# Reading a minibinder interface on an HdeA/HdeB family protein

The surface this binder covers is mostly helical, with nonpolar side chains interspersed among aspartates and glutamates. It belongs to an HdeA/HdeB family protein from the Rhizobium/Agrobacterium group.

Target sequence: MSGNFRNTLSFTQRVATMAVGIFLIAGNLEPAFAIDMESRALWAASAMAEADYHRSNPCKQWKVDEQAVKKVIAWSGRTLEELRASEDYKSQRDAIAGVARQYGADMTCDANGATFDVDEHDYGVLRHSGW

Starting minibinder, 79 residues: MKKTISIGELRARMYEVADDRETIDAVLAEFEDDDEVEGDDAYRLAKLAGRNVFLASGTPKAMSEERALSLLAAQVRRQ

All structures and outcomes here are computed predictions, and real binding may differ. Each round mutates the binder and compares the result with the baseline, the best design so far.

## Round 1

Problem: Met63, in binder helix 4, rests against target Leu42, Trp43, Ser46 and Phe116. Does aspartate in place of Met63 help, hurt or make no difference?

Solution: It is predicted to hurt badly, and the binder no longer has a reliable placement. A short, charged side chain probably cannot fill this largely nonpolar site, and burying it means giving up water. Met63 stays.

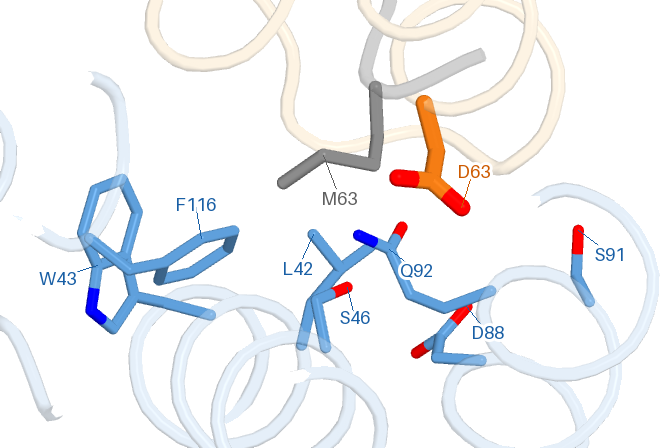
Aspartate (orange) in place of Met63 (gray), with target residues in blue, including Leu42, Trp43, Ser46 and Phe116. These views use one predicted model apiece and draw its polar contacts as dashes; the description keeps to bonds found in a majority of the models.

## Round 2

Problem: Pro60, early in binder helix 4, touches target Leu42. Would arginine in place of Pro60 be preferred over the baseline?

Solution: Yes, it is predicted to bind better. Arginine keeps the Leu42 contact and forms a salt bridge with target Asp88, while binder Arg51 gains a hydrogen bond to the backbone of target Glu120. The new charge pair is the likely benefit. This variant becomes the baseline.

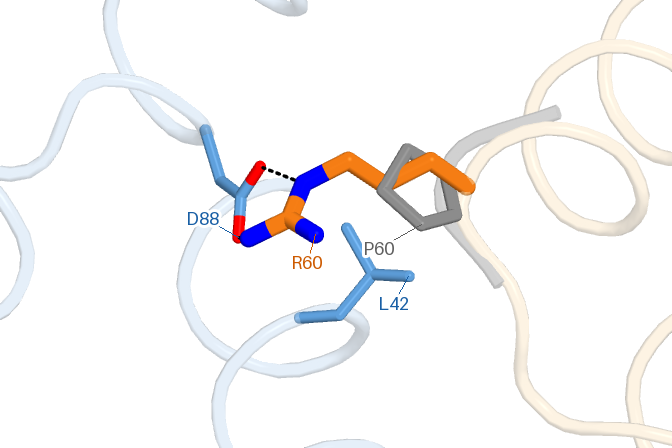
Arginine in place of Pro60, with target Leu42 and Asp88.

## Round 3

Problem: Binder Met63 now contacts target Leu42 and Ser46. Is glutamate in place of Met63 likely to strengthen binding?

Solution: No, predicted binding is far weaker. Glutamate reaches Leu42 and hydrogen-bonds to Ser46, but the binder shifts, and its Glu66 leaves target Thr115 for Trp43. One hydrogen bond apparently cannot repay the cost of putting a charge here. Methionine stays.

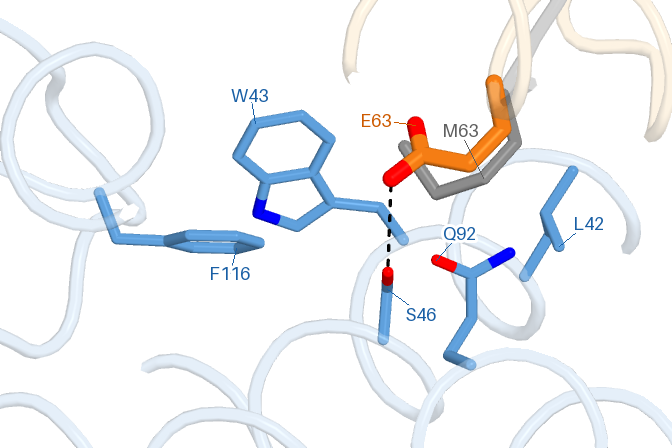
Glutamate in place of Met63, near target Leu42, Trp43 and Ser46.

## Round 4

Problem: Glu32 sits in a binder loop with no lasting target contact. Someone claims that serine in place of Glu32 makes a better binder. Do you agree?

Solution: Disagree; the two are predicted to be about equal. Serine also stays clear of the target, which probably explains why losing the charge matters little. The baseline is unchanged.

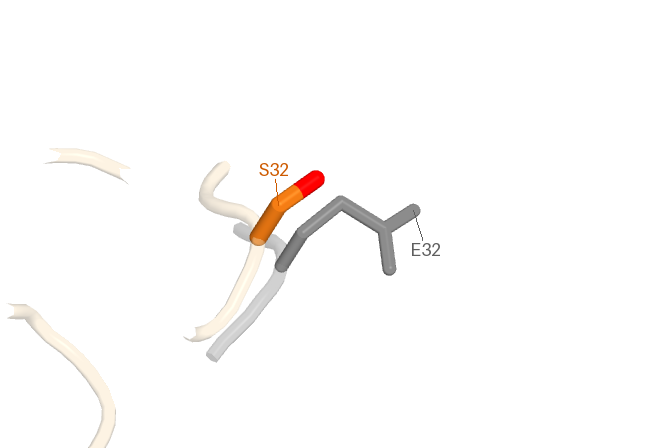
Serine in place of Glu32, with no target residue near enough to draw.

## Round 5

Problem: Tyr43, in binder helix 3, lies against target Ala114 and hydrogen-bonds to its backbone. Does valine in place of Tyr43 raise, lower or preserve binding?

Solution: It lowers predicted binding. Valine makes no lasting contact, and the binder shifts, losing polar links from its Lys47 and Arg51 to target Glu120 and from its Ser70 to target Thr115. Tyrosine's reach and hydroxyl probably help position the binder. Tyr43 is kept.

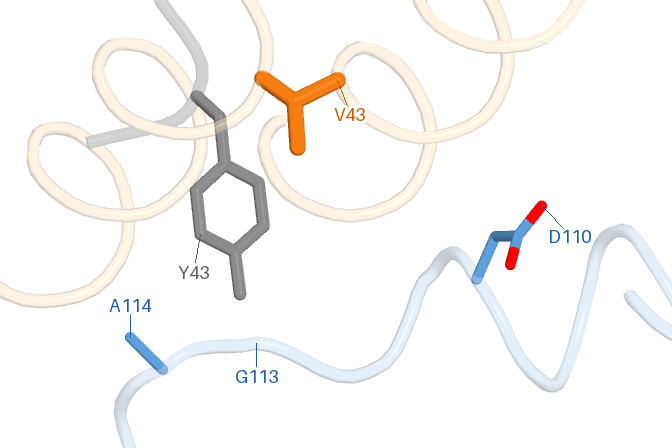
Valine in place of Tyr43, with target Asp110, Gly113 and Ala114.

## Round 6

Problem: Phe54, in binder helix 3, nestles against target Ser39, Leu42 and Trp43. Does aspartate in place of Phe54 weaken the interaction?

Solution: Yes, the modelled interaction is far weaker, and no dependable bound arrangement emerges. A small carboxylate is presumably a poor substitute for a ring that covers leucine and tryptophan. Phe54 stays.

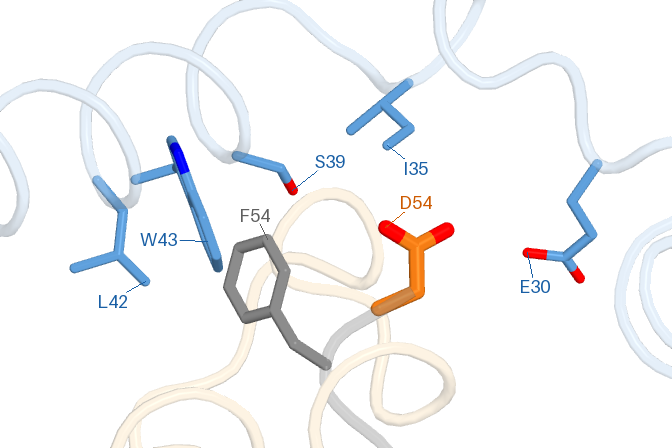
Aspartate in place of Phe54, laid onto the earlier design's pose, near target Ser39, Leu42 and Trp43.

## Round 7

Problem: Binder Arg60 touches target Leu42 and pairs with target Asp88. How would you rate serine in place of Arg60: helpful, harmful or neutral?

Solution: Harmful, by prediction. Serine hydrogen-bonds to Asp88 but loses Leu42, the binder shifts, and its Arg51 releases the backbone of target Glu120. A short neutral donor seems unable to replace the salt bridge. Arg60 remains.

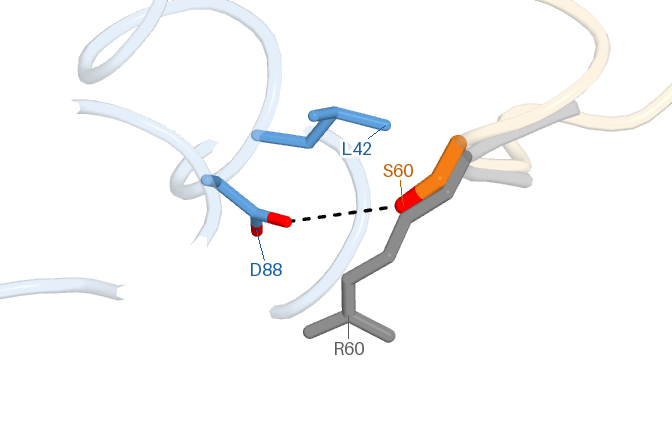
Serine in place of Arg60, with target Leu42 and Asp88.

## Round 8

Problem: Glu66, in binder helix 4, touches and hydrogen-bonds to target Thr115. Would tryptophan in place of Glu66 be preferred for engaging the target?

Solution: Yes, it is predicted to bind far better. Tryptophan gives up the hydrogen bond but spans target Trp43, Thr115 and Phe116. Binder Leu55 also meets target Trp43, and binder Ser70 settles against target Ala114 and Thr115. Covering this aromatic patch probably outweighs the lost bond. Trp66 joins the baseline.

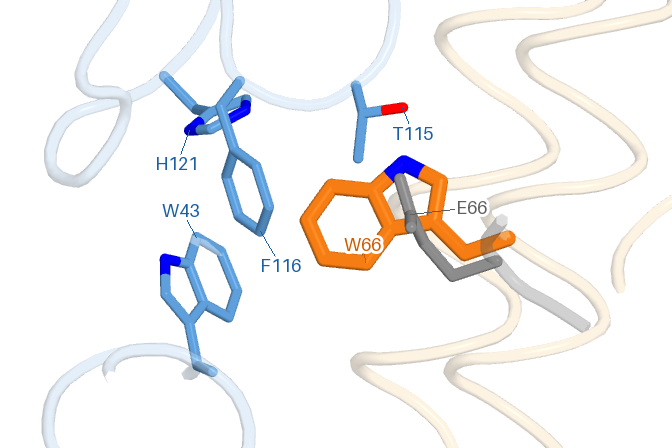
Tryptophan in place of Glu66, with target Trp43, Thr115, Phe116 and His121.

## Round 9

Problem: Leu45, in binder helix 3, touches target Phe11. Is isoleucine in place of Leu45 likely to strengthen binding?

Solution: No, it is expected to be neutral. Isoleucine does not hold the Phe11 contact, which suggests that this contact contributes little. The baseline keeps leucine.

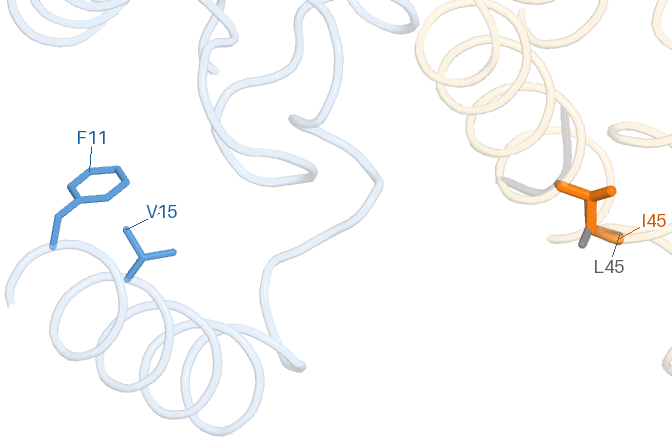
Isoleucine in place of Leu45, with target Phe11 and Val15.

## Round 10

Problem: Leu71, in binder helix 4, fits among target Tyr103, Met107 and Ala111. The claim is that tyrosine in place of Leu71 improves the binder. Agree or disagree?

Solution: Disagree; computed binding is far worse. Tyrosine keeps those neighbors and adds target Val99, but the binder moves. Its Lys47 loses a salt bridge to target Asp117, and its Leu55 and Ser70 leave target Trp43 and Ala114, respectively. The ring may be too bulky for this site. Leu71 stays.

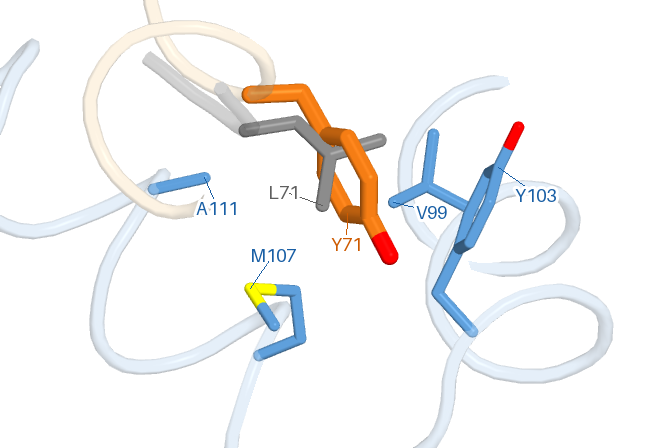
Tyrosine in place of Leu71, with target Val99, Tyr103, Met107 and Ala111.

## Round 11

Problem: Binder Phe54 still covers target Ser39, Leu42 and Trp43. Consider asparagine in place of Phe54. Does binding rise, fall or hold?

Solution: Predicted binding falls sharply. Asparagine retains only Trp43. Binder Arg60 gains a salt bridge to target Glu38, but losses elsewhere include the contact between binder Trp66 and target Phe116. Since neutral asparagine fares badly as aspartate does, the site probably needs a large nonpolar surface. Phe54 is kept.

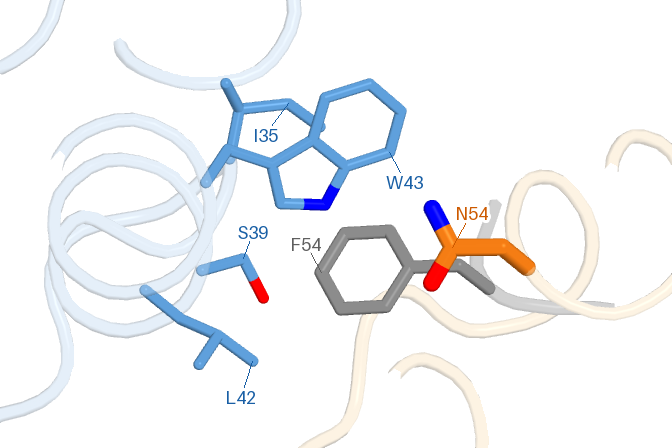
Asparagine in place of Phe54, with target Ile35, Ser39, Leu42 and Trp43.

## Round 12

Problem: Binder Met63 lies against target Leu42 and Ser46. Does serine in place of Met63 weaken the interaction?

Solution: Yes, the predicted loss is large. Serine touches only Leu42, and binder Lys47, Leu55 and Trp66 lose their links to target Asp117, Trp43 and Phe116, respectively. Charge alone therefore cannot explain this position: aspartate, glutamate and serine all lack methionine's long nonpolar chain, the likely requirement. Met63 stays.

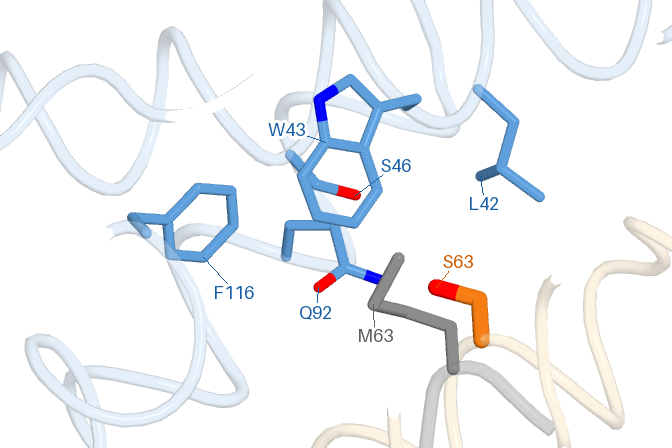
Serine in place of Met63, near target Leu42, Ser46 and Phe116.

## Round 13

Problem: This variant has leucine in place of Gly39 and valine in place of Ala74. Gly39, in binder helix 3, has no stable target contact, while Ala74, in helix 4, touches target Asp110 and Ala111. Does the pair help, hurt or do neither?

Solution: It is predicted to help. Val74 contacts target Met107 and Asp110, while Leu39 stays off the target. Binder Met63 gains target Phe116, and binder Arg60 leaves target Leu42. Valine may fill space better and leucine may steady its helix, but neither can be credited alone. Both enter the baseline.

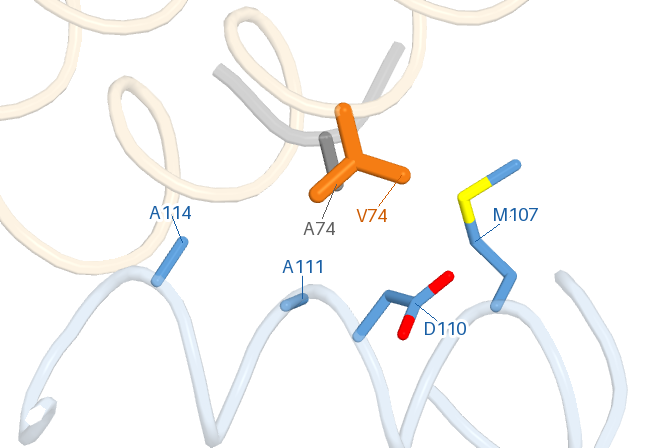
Valine in place of Ala74, with target Met107, Asp110, Ala111 and Ala114.

## Round 14

Problem: Neither Glu38, in binder strand 2, nor Asn52, in helix 3, keeps contact with the target. Would isoleucine in place of Glu38, together with glutamate in place of Asn52, be preferred over the baseline?

Solution: No, neither design is predicted to bind better. Ile38 finds no partner, Glu52 only grazes target Ala26, and binder Leu55 picks up target Ala32. These additions seem too marginal to matter, and both mutations are set aside.

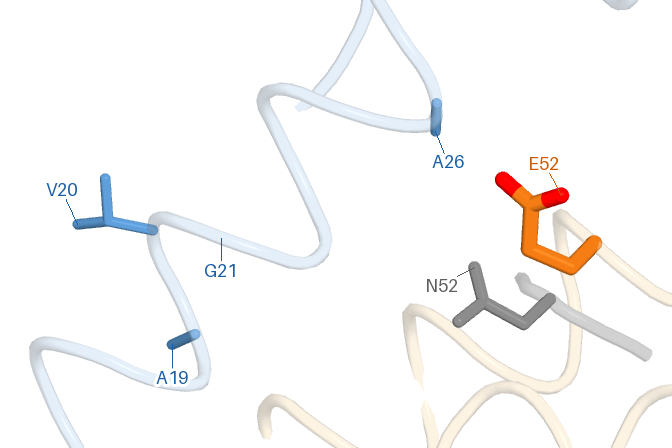
Glutamate in place of Asn52, with target Ala19, Val20, Gly21 and Ala26.

## Round 15

Problem: Val37, in binder strand 2, brushes target Phe11, and Arg77, in binder helix 4, just reaches target Asp110. Is methionine in place of both Val37 and Arg77 likely to strengthen binding?

Solution: No, the computed effect is about neutral. Met37 sits more fully against Phe11, Met77 has no lasting contact, and binder Arg60 leans against target Asp88. The effects may be small or may cancel. Neither mutation is kept.

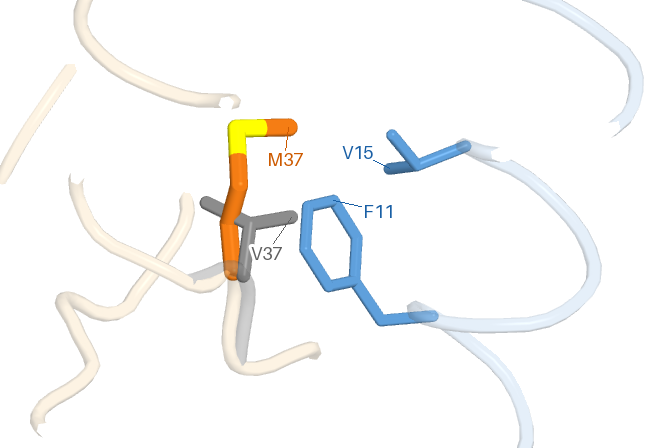
Methionine in place of Val37, with the old binder laid onto the new pose, beside target Phe11 and Val15.

## Round 16

Problem: Binder Val74 touches target Met107 and Asp110. Would you agree that aspartate in place of Val74 makes a better binder?

Solution: Disagree; it is predicted to bind worse. Aspartate brings a negative charge close to Asp110, so repulsion is the likely cause. Binder Met63 also loses target Phe116, and binder Leu71 loses target Met107. Val74 stays.

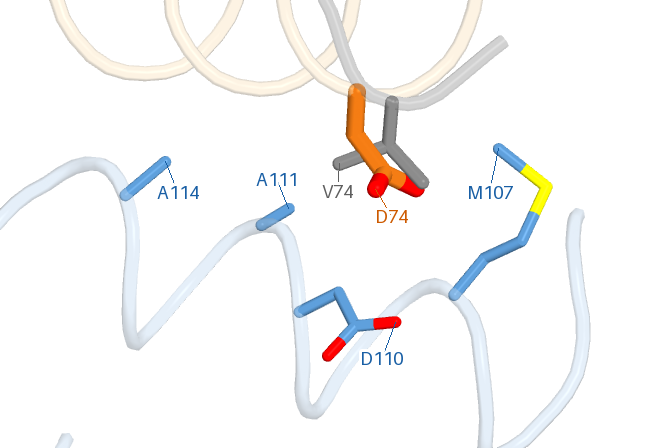
Aspartate in place of Val74, with target Met107, Asp110, Ala111 and Ala114.

## What this target wants

The best design overall comes from round 13 and is predicted to bind far better than the start. It carries leucine in place of Gly39, arginine in place of Pro60, tryptophan in place of Glu66 and valine in place of Ala74.

Final sequence: MKKTISIGELRARMYEVADDRETIDAVLAEFEDDDEVELDDAYRLAKLAGRNVFLASGTRKAMSEWRALSLLAVQVRRQ

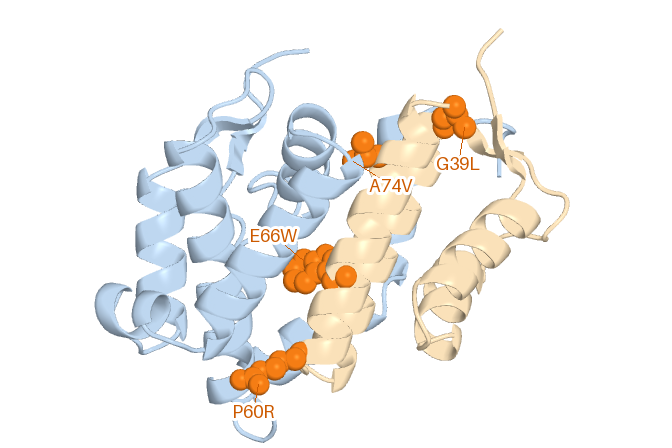
The whole final complex, with the target pale blue, the binder pale orange and side chains that differ from the start as orange spheres.

The predictions favor a nonpolar core on binder helices 3 and 4. Aromatic Phe54, long and flexible Met63, and broad Trp66 together cover target Leu42, Trp43 and Phe116. Near target Met107, they favor moderate aliphatic side chains, binder Leu71 and Val74, although valine's advantage over alanine is seen only alongside Leu39. At binder position 43, they prefer tyrosine, which reaches target Ala114, to the shorter valine.

Around that core, the predictions favor positive charge facing the target's acids, most clearly binder Arg60 with target Asp88. Binder Arg44 and Lys47 also pair with target Glu120, binder Arg67 with target Glu50, and binder Arg78 with target Asp106 and Asp110, though no round mutates these positions.

The predictions argue against small polar or acidic residues at binder positions 54 and 63, serine at 60, a bulky tyrosine at 71, and a negative charge at 74.